Interviewer: The target is a response regulator transcription factor from an unclassified Streptomyces, possibly just one domain of it: MPTVPRSGGCPLIGHVAARPGDRAQWAGQRLALLSAREREVAEAVAEGLSNEQISTRLHLSVGTVKAHLSSALTKLDLNNRVQLALLTHEARP

The starting antibody Fv, numbered sequentially along each chain, is: VH: QVQLVQSGAEVKETGESLNISCKVSGNSFFGYSISWVRQMPGNGLEWMGRISPYFSDINYRPSFQGHVTISADKSTSTAYLQWRSLKASDTAMYYCARRDPSLDPETGKYVIKVIWGQGTMVTVSS VL: EIVMTQSPLTLPVTPGAPASISCRSSQSLVDSDGVSYVDWYLQKPGQSPQLLIYLNSKRASGVPDRFSGSGSGTDFTLKISRVEAEDVGVYYCMQVLPDPDFGQGTRLEIK

Structure prediction before any mutation:
């Protein structure tokens, strides 16, 4: 049997400031702060691409990909590419 | 408009615990970092650390790590600064502040303003 | 951590005279968009800091036009064209990204 934390009724769901659709809206609003190239890098990161694969796809140097990734993380107050991938995934309709 | 409302002034003794709060009203608490800033009597402003409520990440300036605890409660849109055991040197004004990023309507470029709470004076006597 | 160095630390000014406060950063603050994320704050006695200038040169809402910000790279300046009694307080520069760092403050005083 899967071990799932149980909380009485749905208090954890009820205490989250956003429901699933609300999280997508908030994630989308945050991604709108990014430039077009930063957004493309974020979407490729969410697909699981490496920096070299993103470089090939977008026709950018690996150094430029790293710069866009760093800028996106800074603008969104994120600490690592996993968080960027998660935020970007949650913004998808 | 976003407002940051802090808990009231505190008078405490050395060794006591303390939890001060910063409630965010207005738009979503949920995506933007809340920082704590200390101002000791007669001194300048010092950034202590931040919490990012979306993933609950906490980043401390190294000189403050281990001395205070920063936390948040998403359901009440409130950030906290906590001490387990106060020292006289903790006497200071404490501000919370939030980054408020947007796009400049004229240029379309990323801009960021910082919104401040009103401050919480903490006085710690021996 | 970016070190922000203000000068002077104390600035006595005759009412009506201009004032200038310098802030120097330990590294360049111009991002790839050509924008410097530098704020200037005034903390009046007994009050919390209030925003005067953001993005190096933009005045916050309600701030008189006698206040202006300028500079680039590592050197930034706040100018007050005519100091008034209400301008007394401590002025701070602050770099904003990735995490904020403050200058030491400049206390403006009326002679």
């Amino acid at each position: 049997m899967p071990t799932v934390p149980r909380s009485g009724g749905c208090p954890l769901i009820g205490h989250v400031a956003a429901r699933p659709g609300d999280r997508a809206q908030w994630a989308g609003q945050r991604l709108a702060l990014l430039s077009a190239r930063e957004r493309e890098v974020a979407e490729a990161v969410a697909e699981g691409l490496s920096n070299e694969q993103i470089s090939t796809r977008l026709h950018l140097s690996v150094g430029t990909v790293k710069a866009h990734l760093s800028s996106a993380l800074t603008k969104l107050d994120l600490n690592n590419r996993v968080q960027l991938a998660l935020l970007t995934h949650e913004a998808r309709p | 408009q976003v407002q940051l409302v802090q808990s009231g002034a505190e008078v405490k003794e050395t060794g006591e615990s303390l939890n001060i709060s910063c409630k965010v009203s207005g738009n979503s608490f949920f995506g933007y970092s809340i920082s704590w800033v200390r101002q000791m009597p007669g001194n300048g402003l010092e950034w202590m650390g931040r919490i990012s409520p979306y993933f609950s990440d906490i980043n401390y300036r190294p000189s403050f790590q281990g001395h205070v605890t920063i936390s948040a409660d998403k359901s009440t849109s409130t950030a906290y600064l906590q001490w387990r055991s106060l020292k006289a040197s903790d006497t200071a004004m404490y501000y919370c502040a939030r980054r408020d990023p947007s796009l400049d309507p004229e240029t379309g470029k990323y801009v960021i303003k910082v919104i401040w709470g009103q401050g919480t004076m903490v006085t710690v006597s021996s | 951590e970016i070190v922000m160095t203000q000068s002077p630390l104390t600035l006595p000014v005759t009412p009506g005279a201009p004032a200038s406060i310098s802030c120097r950063s330990s590294q360049s603050l111009v991002d790839s968009d050509g924008v410097s994320y530098v704020d200037w704050y005034l903390q009046k006695p007994g009050q919390s800091p209030q925003l005067l200038i953001y993005l190096n040169s933009k005045r916050a809402s309600g701030v008189p036009d006698r206040f202006s910000g300028s500079g680039s790279g590592t050197d930034f300046t706040l100018k007050i064209s005519r100091v008034e009694a209400e301008d007394v307080g401590v002025y701070y520069c602050m770099q904003v990204l990735p995490d904020p760092d403050f200058g030491q403050g400049t206390r403006l005083e009326i002679k």

Designer: All structures and outcomes here are computed predictions, with no binding measured.

Interviewer: How would you describe the impact of light V30->L on binding?

Designer: Negligible, the prediction suggests. Neither side chain at this CDR-L1 position touches the target steadily. Nearby light D33 gains a salt bridge to target K75, but light D31 approaches the like-charged target E38, perhaps offsetting it. Valine stays.

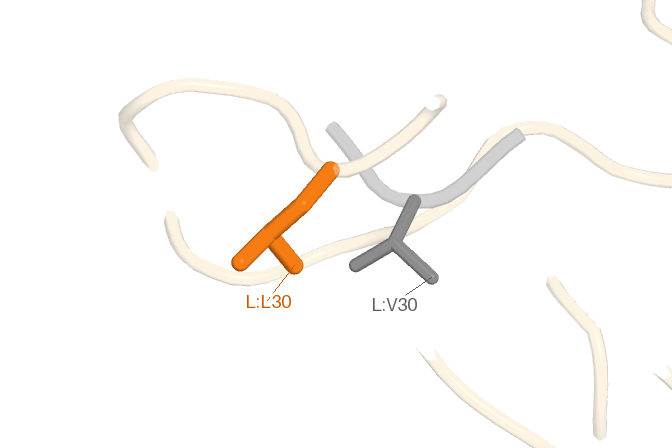
Light V30->L, with the old side chain gray and the new one orange; target residues, blue in these close-ups, are too distant to appear. Dashes in these pictures mark polar contacts in a single prediction; the discussion ignores those that don't recur across predictions.

Interviewer: Is the heavy S28->W variant worse at binding than the incumbent?

Designer: No, it's predicted to be better, and it becomes the incumbent. Neither residue makes steady target contact from this spot in CDR-H1, so the benefit may be indirect: heavy Y54 now packs against target R30, and heavy K74 no longer sits near the like-charged target R23.

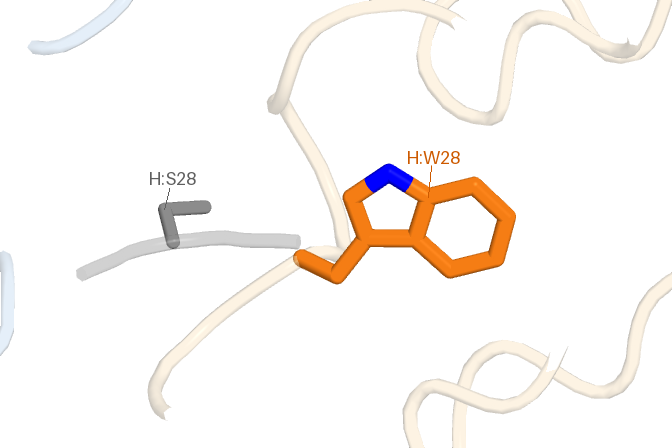
Heavy S28->W, with the old binder laid onto the new pose and no target residue close enough to draw.

Interviewer: Would you tag heavy G31->P as better, worse or a tie?

Designer: Worse, as modelled. The glycine's backbone in CDR-H1 hydrogen-bonds to target R30, whereas proline only rests against it. The pose moves, and heavy Y54 loses its packing on R30. Proline's rigid backbone may suit this loop poorly, so glycine stays.

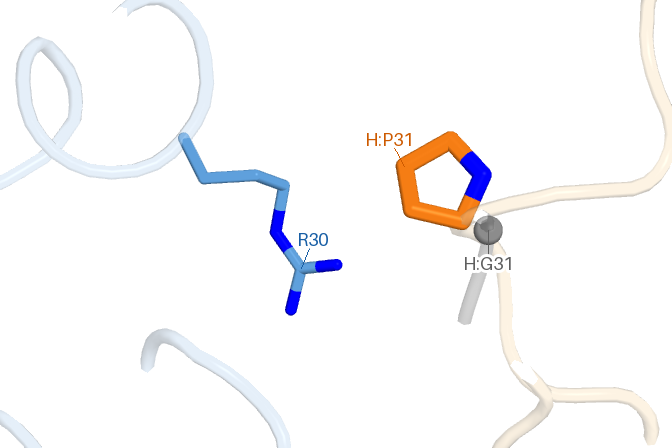
Heavy G31->P beside target R30.

Interviewer: How does heavy Y54->R change affinity for the target?

Designer: It's predicted to lower it. This CDR-H2 tyrosine packs against target R23, R30 and L87 and hydrogen-bonds to E90. Arginine makes a salt bridge to E90 but gives up the packing, and the binder shifts, with heavy F55 leaving target L86. The charge pair apparently cannot replace the ring, so we keep tyrosine.

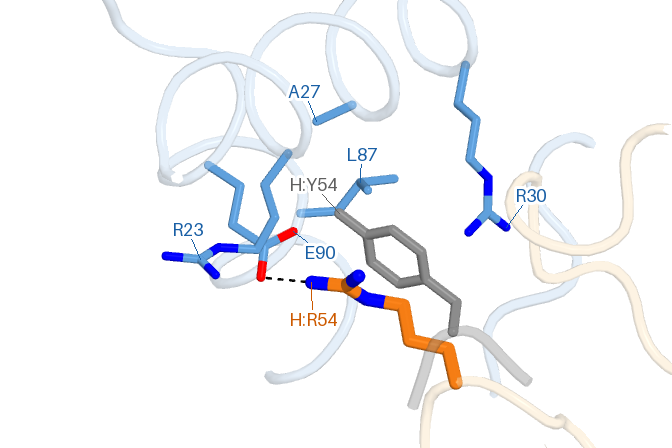
Heavy Y54->R among target R23, A27, R30, L87 and E90.

Interviewer: Which binds more tightly, the heavy Y54->G variant or the incumbent?

Designer: The incumbent, by a wide predicted margin, and it stays. Glycine only grazes target R23, losing both the ring's packing and the bond to E90. As the pose changes, heavy Y32 leaves target R30 and heavy S33 loses a backbone hydrogen bond with target D77. In this arrangement, the tyrosine seems to support its neighbours too.

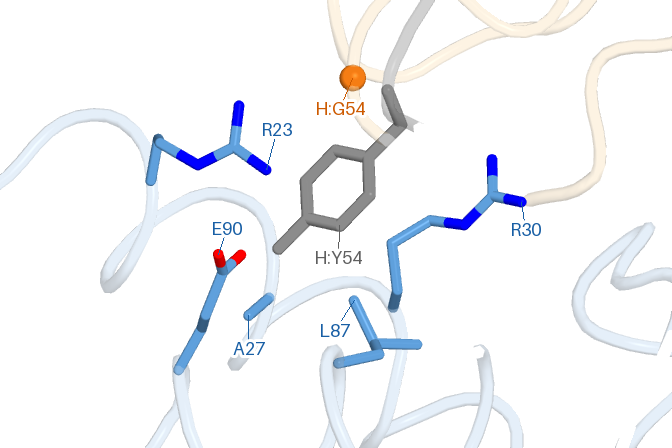
Heavy Y54->G with target R23, A27, R30, L87 and E90.

Interviewer: Imagine a version differing from the incumbent only by light G34->V/V35->I. How would its affinity compare?

Designer: Higher, by the prediction, and both substitutions carry forward. Neither CDR-L1 position had steady contact before. Now I35 packs against target K66 and A67 and has a backbone hydrogen bond with S70, while V34 brushes L69, S70 and L73. In the shifted pose, light V30 and S32 make backbone hydrogen bonds with target K66, and light D33 forms a salt bridge with target R81.

The heavy chain gives something up: Y54 loses target R30 and E90, and R99 loses its salt bridge to target D77. Seating the light loop on this helix plausibly outweighs that, though neither substitution can be credited alone.

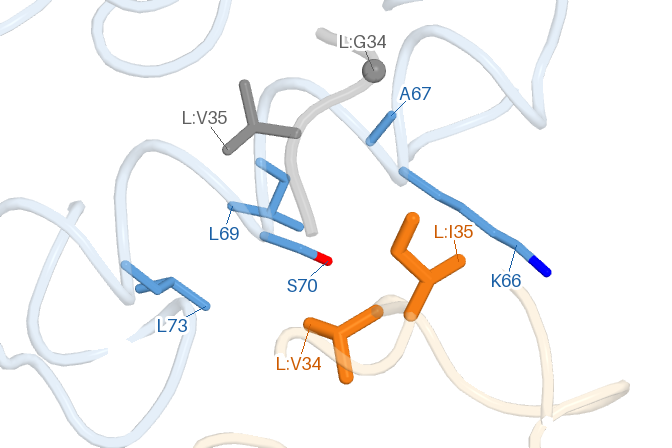
Light G34->V/V35->I near target K66, A67, L69, S70 and L73, with the old binder laid onto the new pose.

Interviewer: What is the impact of light L97->D?

Designer: Negligible, according to the prediction. The CDR-L3 leucine lies against target S70 and L73, while aspartate only skims L73, T74, L78 and N79. That packing seems dispensable, but the charge finds no partner, and leucine remains.

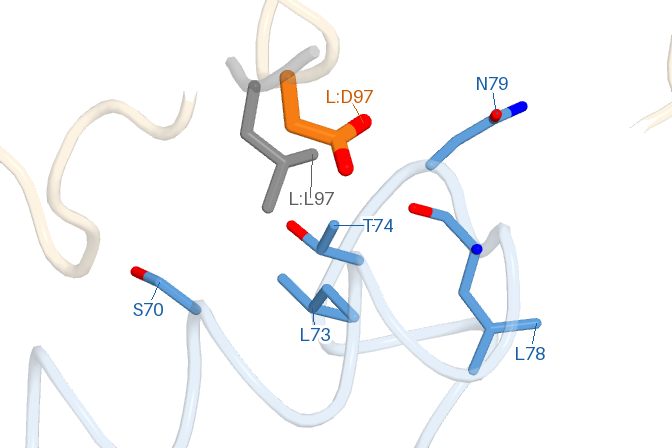
Light L97->D with target S70, L73, T74, L78 and N79.

Interviewer: Is heavy Y54->G, made on the present incumbent, worse at binding?

Designer: No, this time they're predicted to be comparable, and tyrosine stays. Glycine loses packing on target R23, W26 and L87 but keeps a backbone hydrogen bond with R23. The pose adjusts, bringing heavy W28 against target Q25 and Q29 and heavy R50 against target N79. With the light loop engaged, the binder may depend less on this ring.

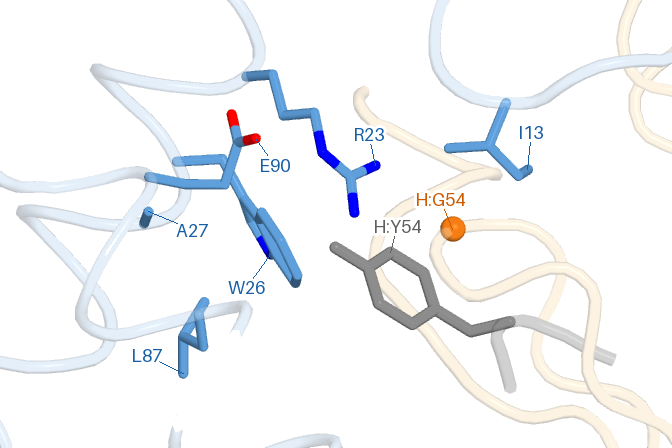
Heavy Y54->G with target I13, R23, W26, A27, L87 and E90.

Interviewer: Better, worse or a tie for light D33->W?

Designer: A predicted tie, so aspartate stays. Its salt bridge to target R81 and backbone hydrogen bond with N51 give way to glancing tryptophan contacts, and light V30 loses its bond to target K66. Meanwhile heavy Y54 regains target E90 and heavy R99 its salt bridge to target D77, which may compensate.

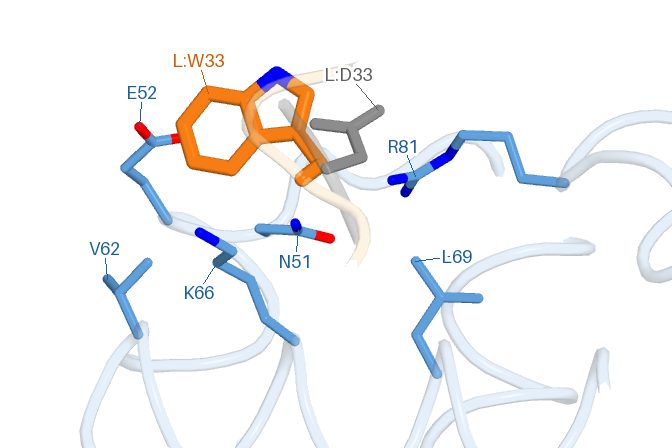
Light D33->W with target N51, E52, V62, K66, L69 and R81.

Interviewer: How does heavy F55->R/light P98->R change affinity?

Designer: It's predicted to lower it sharply, and both are dropped. Heavy F55 in CDR-H2 sits against target L78, Q83, L86 and L87, while light P98 in CDR-L3 has no steady contact. The variant can't be placed reliably, so its contacts are unknown. A charge would plausibly suit that leucine patch badly, but replacing the proline could also disturb its loop.

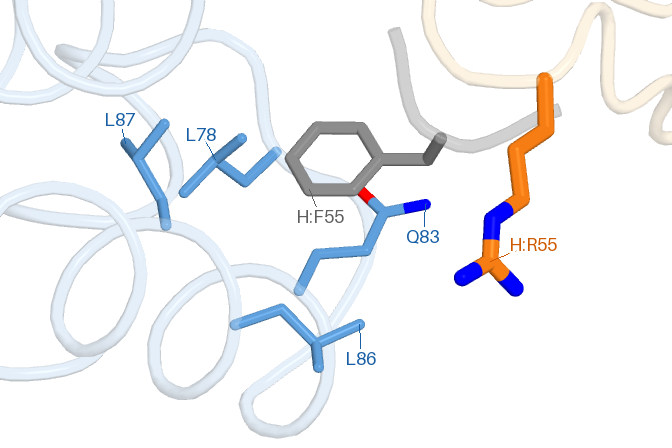
Heavy F55->R with target L78, Q83, L86 and L87, the variant laid onto the earlier design's pose.

Interviewer: Which binds more tightly, heavy S33->H or the incumbent?

Designer: The incumbent, and the predicted gap is large. The CDR-H1 serine hardly reaches target D77, whereas histidine packs against it and hydrogen-bonds to its backbone. Yet light V30 loses its bond to target K66, and light L55 leaves target K75. The extra bulk may unsettle the wider fit, though the contacts don't explain so large a drop. Serine stays.

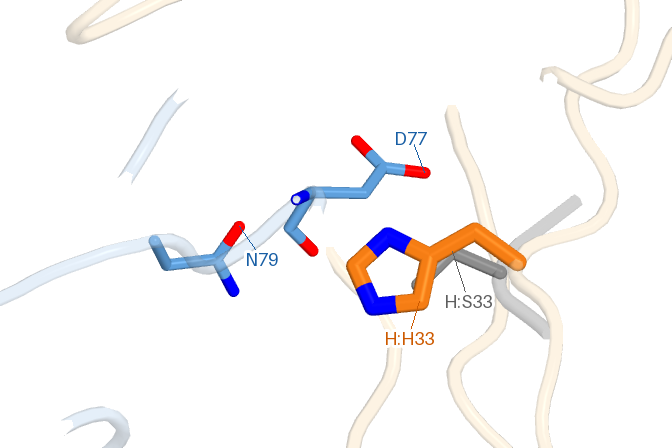
Heavy S33->H beside target D77 and N79.

Interviewer: Suppose the only difference is heavy Y32->S. How would affinity compare?

Designer: Lower, as computed. This CDR-H1 tyrosine packs against target W26, while serine makes only faint contact with W26, R30 and D77. Heavy W28 also loses W26, and light V30 its bond to target K66. The aromatic rings probably support one another, and tyrosine is retained.

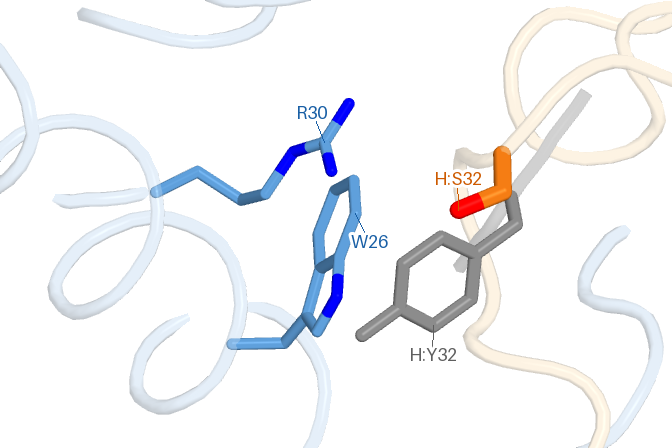
Heavy Y32->S with target W26 and R30.

Interviewer: How would you describe the impact of light Y37->T?

Designer: Positive, in the prediction, and this becomes the incumbent. The CDR-L1 tyrosine lies against target S70 and S71. Threonine keeps S70 and adds both packing and a hydrogen bond with T74. A short side chain with a hydroxyl seems to fit this polar stretch of helix better.

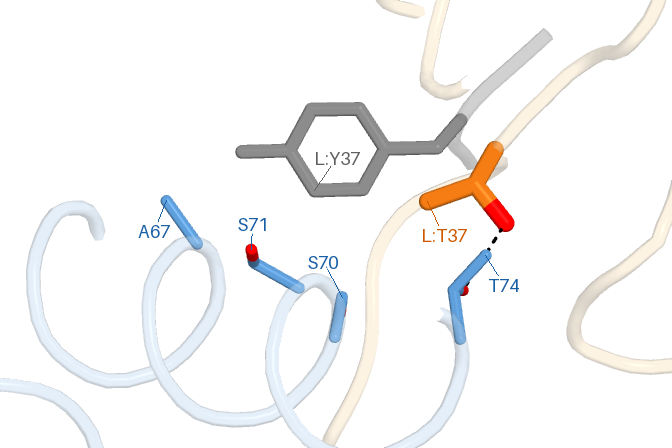
Light Y37->T with target A67, S70, S71 and T74.

Interviewer: Is heavy Y110->F worse at binding than the incumbent?

Designer: No, they're modelled as comparable. Both rings pack against target L33 and K75 from CDR-H3. Phenylalanine lacks the hydroxyl that bonds to the K75 backbone, so that bond appears to add little. Tyrosine remains.

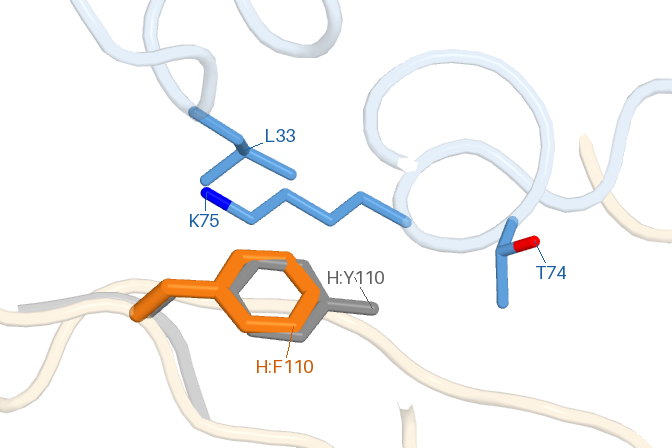
Heavy Y110->F with target L33, T74 and K75.

Interviewer: How would you tag heavy G26->F/light L97->I?

Designer: Far worse, by the prediction, so neither is kept. Heavy position 26 in CDR-H1 has no steady contact either way. Light I97 gives up leucine's packing on target S70 and L73 and merely brushes T74. The pose moves, breaking backbone hydrogen bonds between heavy Y54 and target R23 and between light D33 and target N51. Since aspartate was tolerated at light 97, lost packing alone seems an unlikely cause. Either substitution might distort its loop.

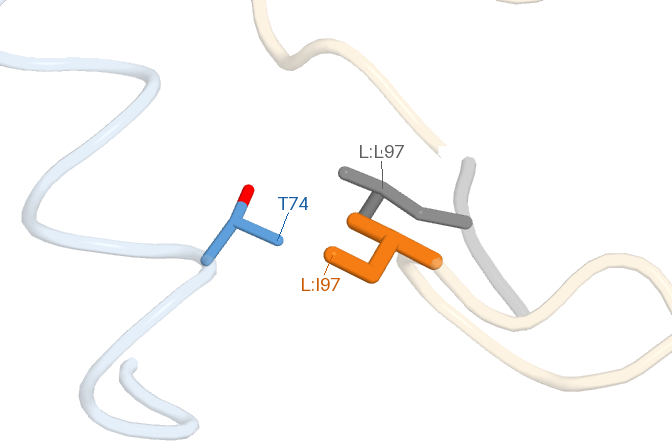
Light L97->I beside target T74, with the old binder laid onto the new pose.

Interviewer: How does heavy Y54->I change affinity?

Designer: It's predicted to leave it about unchanged, and tyrosine stays. Isoleucine keeps the backbone hydrogen bond with target R23 and the packing on W26, but no longer packs on R23 or L87. As with glycine after the light loop engaged, the ring looks replaceable.

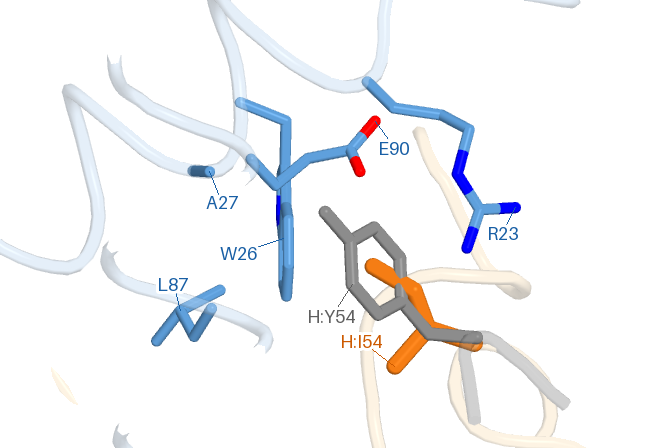
Heavy Y54->I with target R23, W26, A27, L87 and E90.

Interviewer: Which design is best overall?

Designer: The one combining heavy S28->W with light G34->V/V35->I/Y37->T. It's predicted to bind far better than the start, with a confidently modelled interface: VH: QVQLVQSGAEVKETGESLNISCKVSGNWFFGYSISWVRQMPGNGLEWMGRISPYFSDINYRPSFQGHVTISADKSTSTAYLQWRSLKASDTAMYYCARRDPSLDPETGKYVIKVIWGQGTMVTVSS VL: EIVMTQSPLTLPVTPGAPASISCRSSQSLVDSDVISTVDWYLQKPGQSPQLLIYLNSKRASGVPDRFSGSGSGTDFTLKISRVEAEDVGVYYCMQVLPDPDFGQGTRLEIK

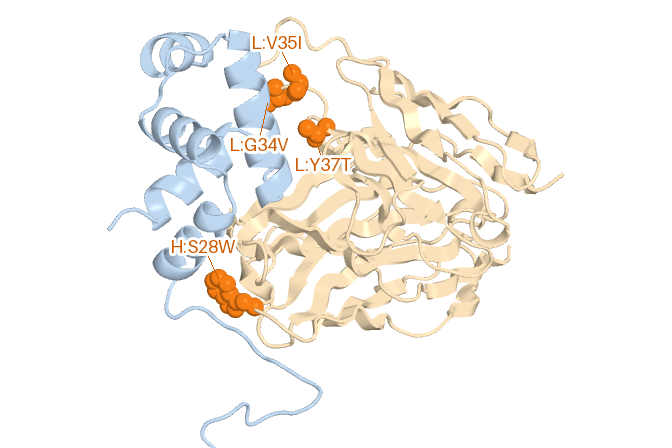
The final complex, target pale blue and binder pale orange, with side chains that differ from the start as orange spheres.

Interviewer: What does this target want from a binder?

Designer: The predictions favor engaging it with both chains. On the heavy side, that means aromatics at 28 and 32 near target W26, with W28 finally packing on R19, P20 and W26. The favored design also keeps heavy F55 on target L78, L86 and L87, and polar heavy R50, D57 and N59 bonding to target N79. Heavy P101, L103 and a ring at 110 cover target L33.

On the light side, the predictions favor the branched hydrophobic pair V34 and I35 against target L69 and A67, backbone hydrogen bonds with K66 and S70, and threonine at 37 bonding to T74.

They argue against proline at heavy 31, serine at heavy 32, histidine at heavy 33, and the pairs heavy F55->R/light P98->R and heavy G26->F/light L97->I. Tyrosine is the cautious choice at heavy 54, where the ring seems to matter much less once the light loop is seated on the target.